Swaps in a minibinder against N-glycosylase

Target, N-glycosylase: MDELVKVLETIDDEFMVREWLVRNVKGVGYKEASHFLRNIGFKNLSIIDFHIIDLLARYGLIKRPRSLTRRRYLEIEGLLRRISEKLGISLAELDLYLWYMETGRILK

Starting binder: PELTEEEMREEIRRSRRRVAAAAADDDVGFYAFMELIGGWSSAAQRALRNGYISLAEYEEAFDDILSLLAAYLRRMMQ

Predicted complex (target, then binder):
């Protein structure tokens, strides 16, 4: 806990903090680290889960990965960032809209 | 018989036109719109695999599709 507080106080690069979390906190991957950092106010990280992967892969925007490695996570996040930039919104906002849209597909 | 290069390029153009029209159509729901993107993707990936378009052409067309997706989403958010 003390180490995490120091990291957050001394590193202002959210991507570097995410890498630190993944490396140093047992049981925390990119999705969990991104979710945590989003909750404390960082806006330029994607929470990539199976719903988002299903959406993007089903319609050919990505190739469906067998596993969500660091490289694949960052590549998918890069695609989503390009979309968010065209929209003029944050990655956090885009994630919410896409999740809302995908949830509607599941219920219909 | 396999489609020729020109036939595949025409299919890519036709599918892109369908996506563009749907991005401006108030009556096209999200899933219907995404199916049209899927149609474009199938044609473009087939053309790429067959060597009918270059990777650079594919990437440029892909970015164009992302622009149309962004336009659609922008309208849905209003």
């Amino acid at each position: 806990m003390d180490e995490l507080v120091k990291v957050l106080e001394t590193i202002d690069d959210e991507f570097m903090v995410r890498e630190w979390l993944v490396r140093n906190v047992k049981g925390v991957g990119y999705k969990e680290a991104s979710h945590f950092l989003r909750n404390i106010g960082f806006k330029n990280l994607s929470i990539i889960d199976f719903h988002i992967i299903d959406l993007l892969a089903r319609y050919g925007l990505i190739k469906r990965p067998r596993s969500l490695t660091r490289r694949r996570y960052l590549e998918i996040e890069g695609l989503l960032r390009r979309i968010s930039e065209k929209l003029g919104i944050s990655l956090a906002e885009l994630d919410l809209y896409l999740w809302y849209m995908e949830t509607g597909r599941i219920l219909k | 018989p396999e489609l020729t290069e020109e036939e595949m390029r025409e299919e890519i153009r036709r599918s892109r036109r369908r996506v563009a029209a749907a991005a401006a159509d108030d009556d096209v729901g999200f899933y219907a719109f995404m199916e049209l993107i899927g149609g474009w993707s199938s044609a473009a990936q087939r053309a790429l695999r067959n060597g009918y378009i270059s990777l650079a052409e594919y990437e440029e067309a892909f970015d164009d599709i992302l622009s149309l997706l962004a336009a659609y989403l922008r309208r849905m958010m209003q």

All structures and binding effects here are computed, not measured.

Mutant 1. With tyrosine in place of Leu69, in the binder's third helix, predicted affinity sinks far below that of the starting sequence. Leu69 only grazes the target's Leu61 and Ile83, and with tyrosine the complex cannot be placed reliably. A polar hydroxyl may be unwelcome among these greasy side chains. Leucine stays.

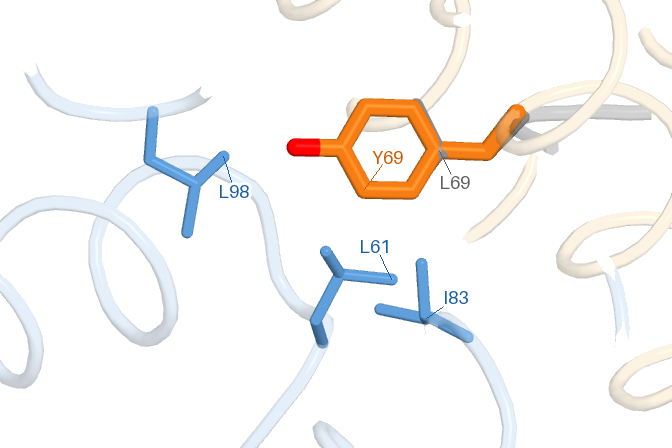
Tyrosine in place of Leu69 near the target's Leu61, Ile83 and Leu98, with the old side chain gray, the new one orange and target residues blue. The close-ups each come from a single predicted structure, whose polar contacts are dashed; some don't hold up in repeat predictions, and the text doesn't count them.

Mutant 2. If we introduce lysine in place of Leu66, also in helix 3, we see much looser predicted binding. Leu66 rests against the target's Leu79, Ile83 and Lys86; the mutant finds no dependable binding position. Lysine probably brings charge into a hydrophobic patch, next to another positive charge. The swap is dropped.

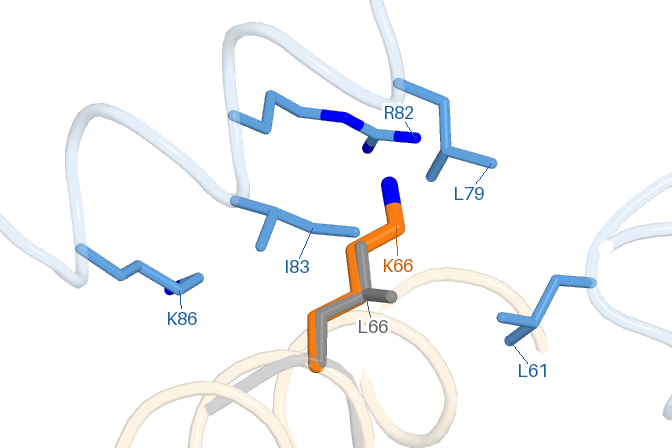
Lysine in place of Leu66, overlaid on the parent's pose, with the target's Leu61, Leu79, Arg82, Ile83 and Lys86.

Mutant 3. Swapping in tyrosine for Leu73, in helix 3, leaves a stronger predicted binder. Leucine touches the target's Leu87, while the ring also reaches Ile83, Leu98 and Met101. The binder's Phe62 additionally meets the target's Arg82. Wider hydrophobic coverage may help in this background. This mutant becomes the parent sequence.

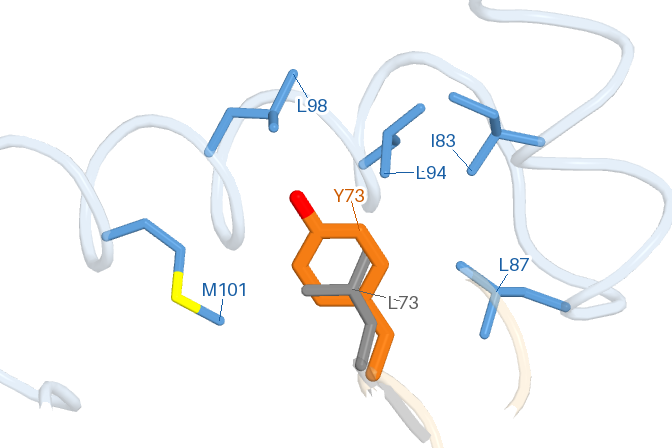
Tyrosine in place of Leu73, with the target's Ile83, Leu87, Leu94, Leu98 and Met101.

Mutant 4. With aspartate in place of Glu35 in helix 2 and arginine in place of Tyr73, computed affinity falls far below the parent's. Glu35 lay against the target's Tyr59, and Tyr73 covered a hydrophobic patch; now no credible complex emerges. Burying arginine could be costly, as could shortening Glu35, but the effects cannot be separated. Neither swap is kept.

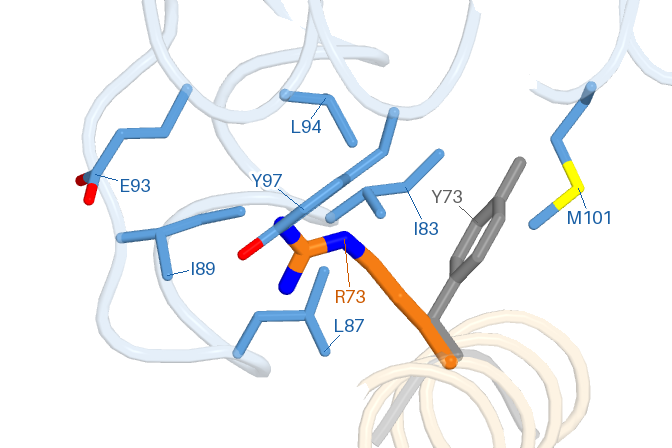
Arginine in place of Tyr73, overlaid on the parent's pose, with target residues including Ile83, Leu87, Tyr97 and Met101.

Mutant 5. If we introduce leucine in place of Glu11 in helix 1 and lysine in place of Met76 in helix 3, the prediction is tighter binding. Neither residue at position 11 has a lasting target contact. Position 76 shifts from the target's Met101 to Leu107. The binder's Arg74 gains contact with Leu87, while its Tyr31 loses a hydrogen bond to the Met101 backbone. Neither swap can be credited alone, and both enter the parent sequence.

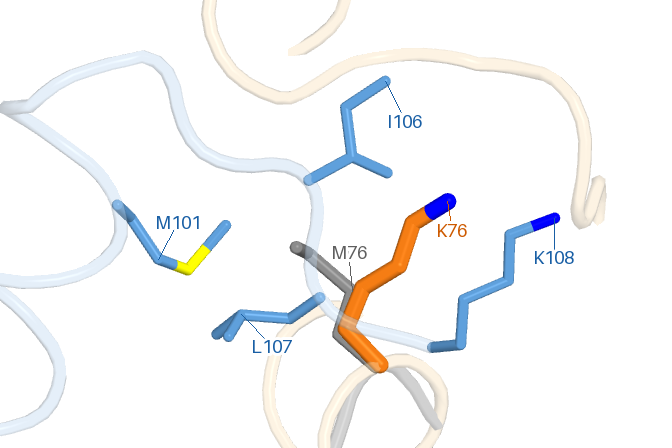
Lysine in place of Met76, with the target's Met101, Ile106, Leu107 and Lys108.

Mutant 6. Swapping in glutamine for Lys76 leaves a weaker predicted binder. The side chain trades the target's Leu107 for Met101. Lysine's length or charge may suit this site better, though the contacts do not settle which. Lysine stays.

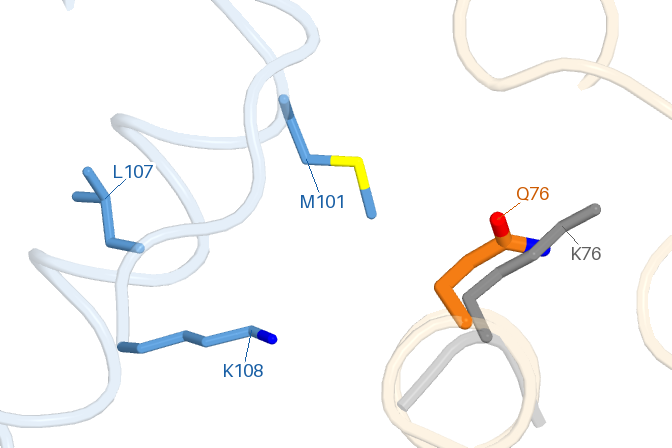
Glutamine in place of Lys76, with the target's Met101, Leu107 and Lys108.

Mutant 7. With leucine in place of Ile37 in helix 2 and glutamate in place of Lys76, predicted affinity drops far below the parent's. Ile37 sat against the target's Leu61 and Lys76 against Leu107, but the mutant has no trustworthy docked arrangement. Altered branching at 37, reversed charge at 76, or both could be responsible. Both are discarded.

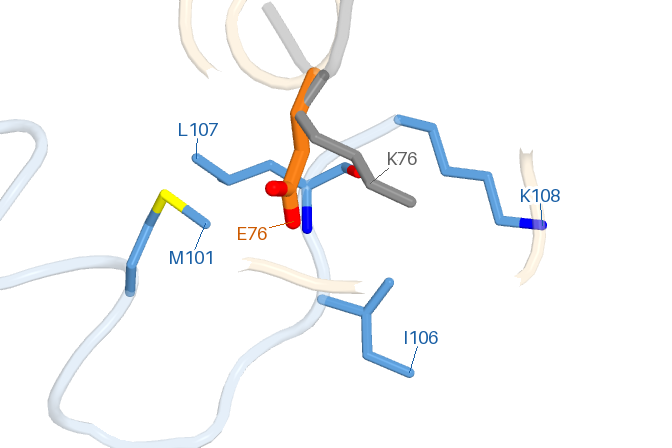
Glutamate in place of Lys76, overlaid on the parent's pose, with the target's Met101, Ile106, Leu107 and Lys108.

Mutant 8. If we introduce arginine in place of Tyr31 in helix 2 and methionine in place of Glu59 in helix 3, modelled binding is much looser. Tyr31 leaned on the target's Tyr59 and hydrogen-bonded to the Glu102 backbone; arginine instead sits near the target's Arg58, suggesting repulsion. Binder position 59 only brushes Arg82 either way. The Phe62 contact with Arg82 and the Arg74 contact with Leu87 also disappear. Blame cannot be pinned on one swap, and the parent stands.

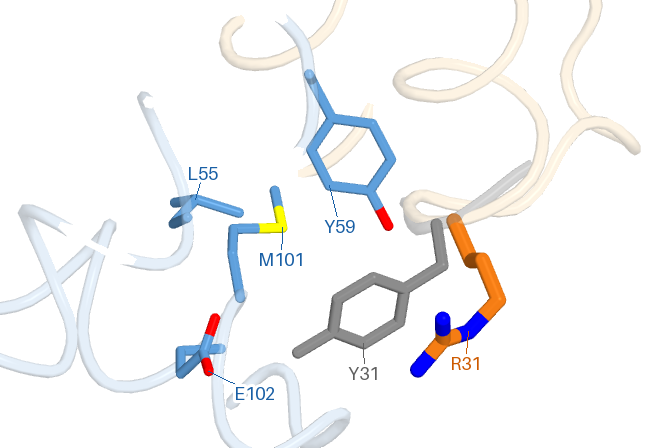
Arginine in place of Tyr31, with the target's Leu55, Tyr59, Met101 and Glu102.

Mutant 9. Swapping in lysine for Met77, late in helix 3, leaves a binder predicted to be weaker. Both side chains lie against the target's Tyr97, so the contacts do not explain the loss. Uncharged methionine may be the better partner for that ring, and it stays.

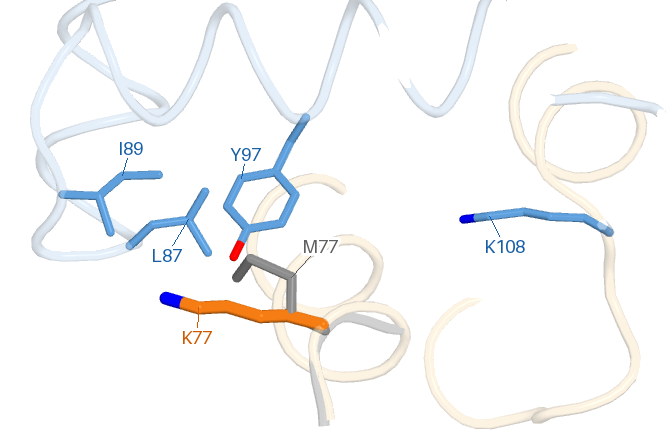
Lysine in place of Met77, with the target's Leu87, Ile89, Tyr97 and Lys108.

Mutant 10. With leucine back in place of Tyr73, predicted affinity rises far above the parent's. Leucine keeps the target's Leu87 and Met101 but gives up Leu98, and the binder's Phe62 leaves Arg82. These losses do not explain the gain. Since mutant 3 favored tyrosine, the preference may depend on the Leu11 and Lys76 now present. This becomes the parent sequence.

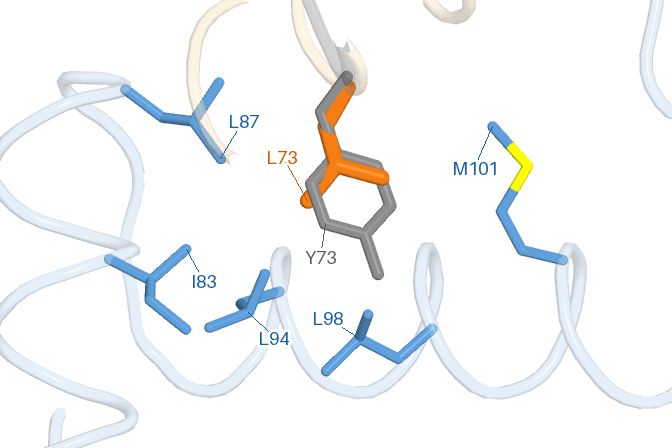
Leucine in place of Tyr73, with the target's Ile83, Leu87, Leu94, Leu98 and Met101.

Mutant 11. If we introduce tyrosine in place of Leu66, we see much looser computed binding. Leu66 nestles among the target's Leu79, Arg82, Ile83 and Lys86, whereas the mutant cannot be positioned with confidence. Together with mutant 2, this suggests a site that needs a compact, nonpolar side chain. Leucine stays.

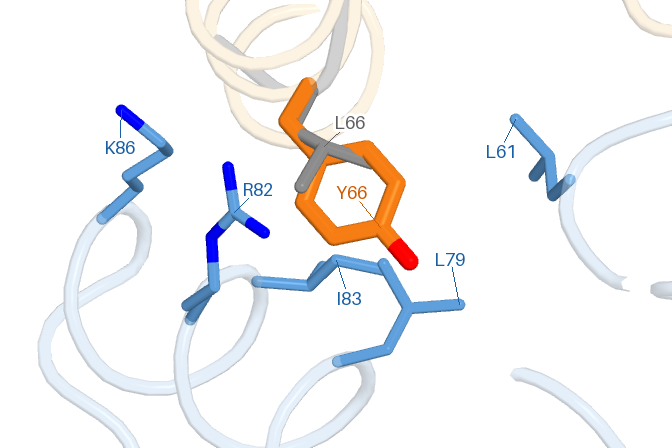
Tyrosine in place of Leu66, overlaid on the parent's pose, with the target's Leu61, Leu79, Arg82, Ile83 and Lys86.

Mutant 12. Swapping in tryptophan for Ile37 and serine for Met77 leaves a much weaker predicted binder. Tryptophan keeps the target's Leu61, adds Tyr59 and hydrogen-bonds to its backbone; serine still touches Tyr97. The binder's Phe62 regains Arg82, and its Asp63 gains a backbone hydrogen bond with Lys86, though Ser67 stops resting on that lysine. The added contacts do not account for the result; crowding at 37 or thinner packing at 77 might. Neither swap is kept.

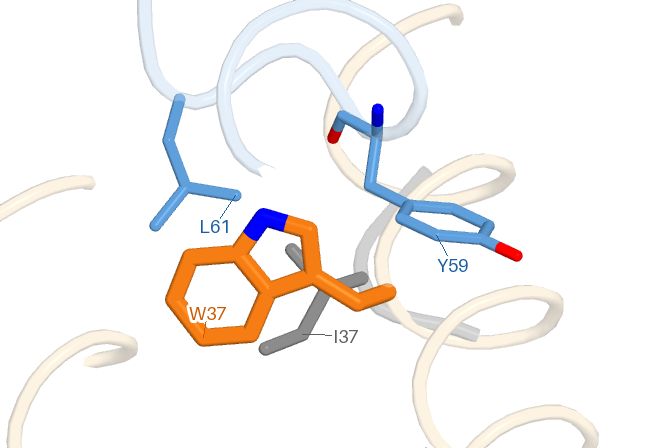
Tryptophan in place of Ile37, with the target's Tyr59 and Leu61.

Mutant 13. With tyrosine in place of both Ala70 and Met77 in helix 3, modelled affinity sinks far below the parent's. Tyr70 meets the target's Lys86 and Leu87 as alanine did, and Tyr77 adds Met101 to Tyr97. However, the binder's Asp63 loses its salt bridge to Lys86, and Leu66 loses Arg82 and Lys86. Either ring, or both, may wedge the helix away. The parent is unchanged.

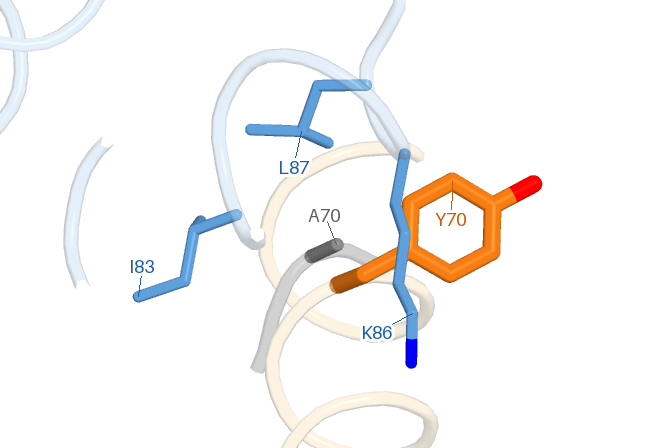
Tyrosine in place of Ala70, with the target's Ile83, Lys86 and Leu87.

Mutant 14. If we introduce threonine in place of Ser67, in helix 3, predicted binding holds about steady. Both residues touch and hydrogen-bond to the target's Lys86, so the extra methyl group seems to matter little. Serine stays.

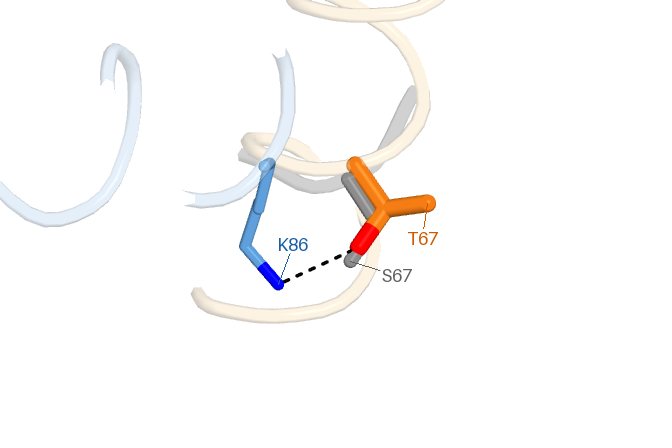
Threonine in place of Ser67, with the target's Lys86.

Mutant 15. Swapping in phenylalanine for Leu69 leaves a binder predicted to be about equally good. The ring keeps the target's Ile83 and adds Leu61, while the binder's Leu73 reaches Leu98. This tolerance suggests the hydroxyl was the difficulty in mutant 1, although the backgrounds differ. Leucine is retained.

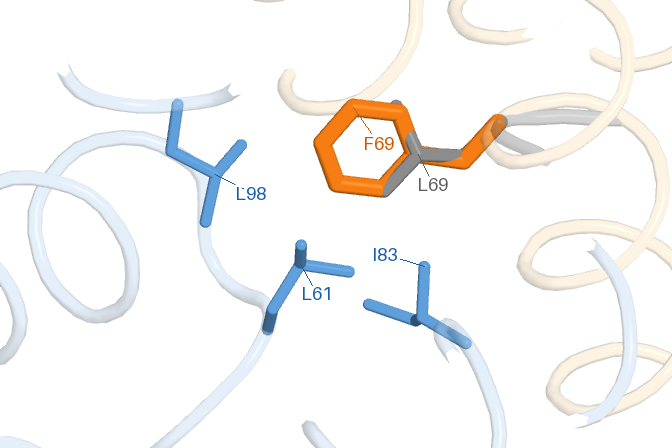
Phenylalanine in place of Leu69, with the target's Leu61, Ile83 and Leu98.

Mutant 16. With threonine in place of Ser41, in helix 2, computed affinity stays roughly level with the parent's. Both touch the target's loop residue Gly60, but the hydrogen bond moves from the Gly60 backbone to that of Tyr59. The binder's Leu73 again reaches Leu98. Either small hydroxyl side chain appears to serve, and serine stays.

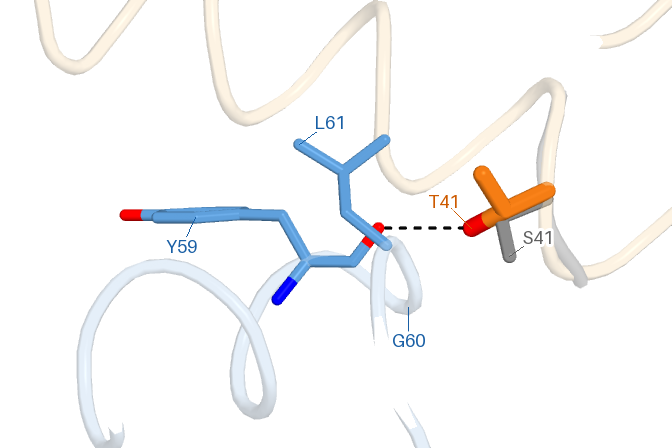
Threonine in place of Ser41, with the target's Tyr59, Gly60 and Leu61.

The best design is mutant 10, which differs from the start only by Leu11 and Lys76. Its interface is modelled with confidence, and it is predicted to bind far better than the starting binder.

Final sequence: PELTEEEMRELIRRSRRRVAAAAADDDVGFYAFMELIGGWSSAAQRALRNGYISLAEYEEAFDDILSLLAAYLRRKMQ

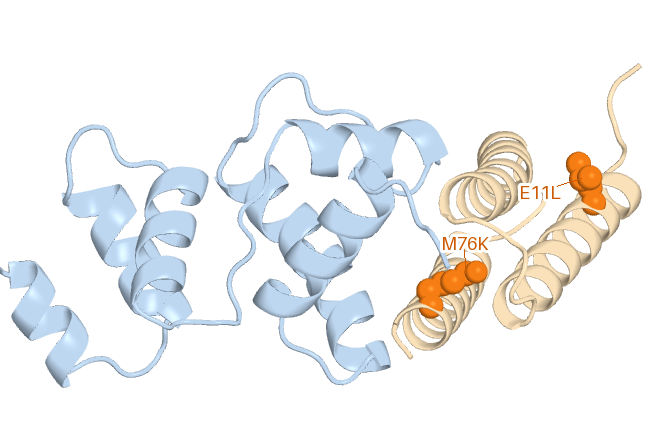
The final complex, with the target pale blue, the binder pale orange and side chains that differ from the start as orange spheres.

The predictions favor a binder whose third helix lays nonpolar side chains along the target's Leu79, Ile83, Leu87, Tyr97 and Met101. That means Phe62, leucine at 66, leucine or phenylalanine at 69, probably a small residue at 70, and methionine at 77. Leucine is preferred at 73 once Leu11 and Lys76 are present. Lysine is favored over glutamine at 76, where it finally rests on Met101.

Polar binder residues flank this strip. Asp63 forms salt bridges with the target's Arg82 and Lys86, serine or threonine at 67 hydrogen-bonds to Lys86, and Arg74 bonds to its backbone. From helix 2, Phe30, Tyr31, Met34, Glu35 and Ile37 cover the target's Leu55, Tyr59, Leu61 and Glu102, while Gln45 and a small hydroxyl side chain at 41 hydrogen-bond to the backbone around Gly60.

The predictions disfavor lysine at 66 or 77 and tyrosine at 66 or 69. Arginine at 31 or 73, glutamate at 76 and large rings at 37 or 70 are also suspect, though each appears only alongside another swap. Extra contacts alone are a poor guide to predicted affinity for this target.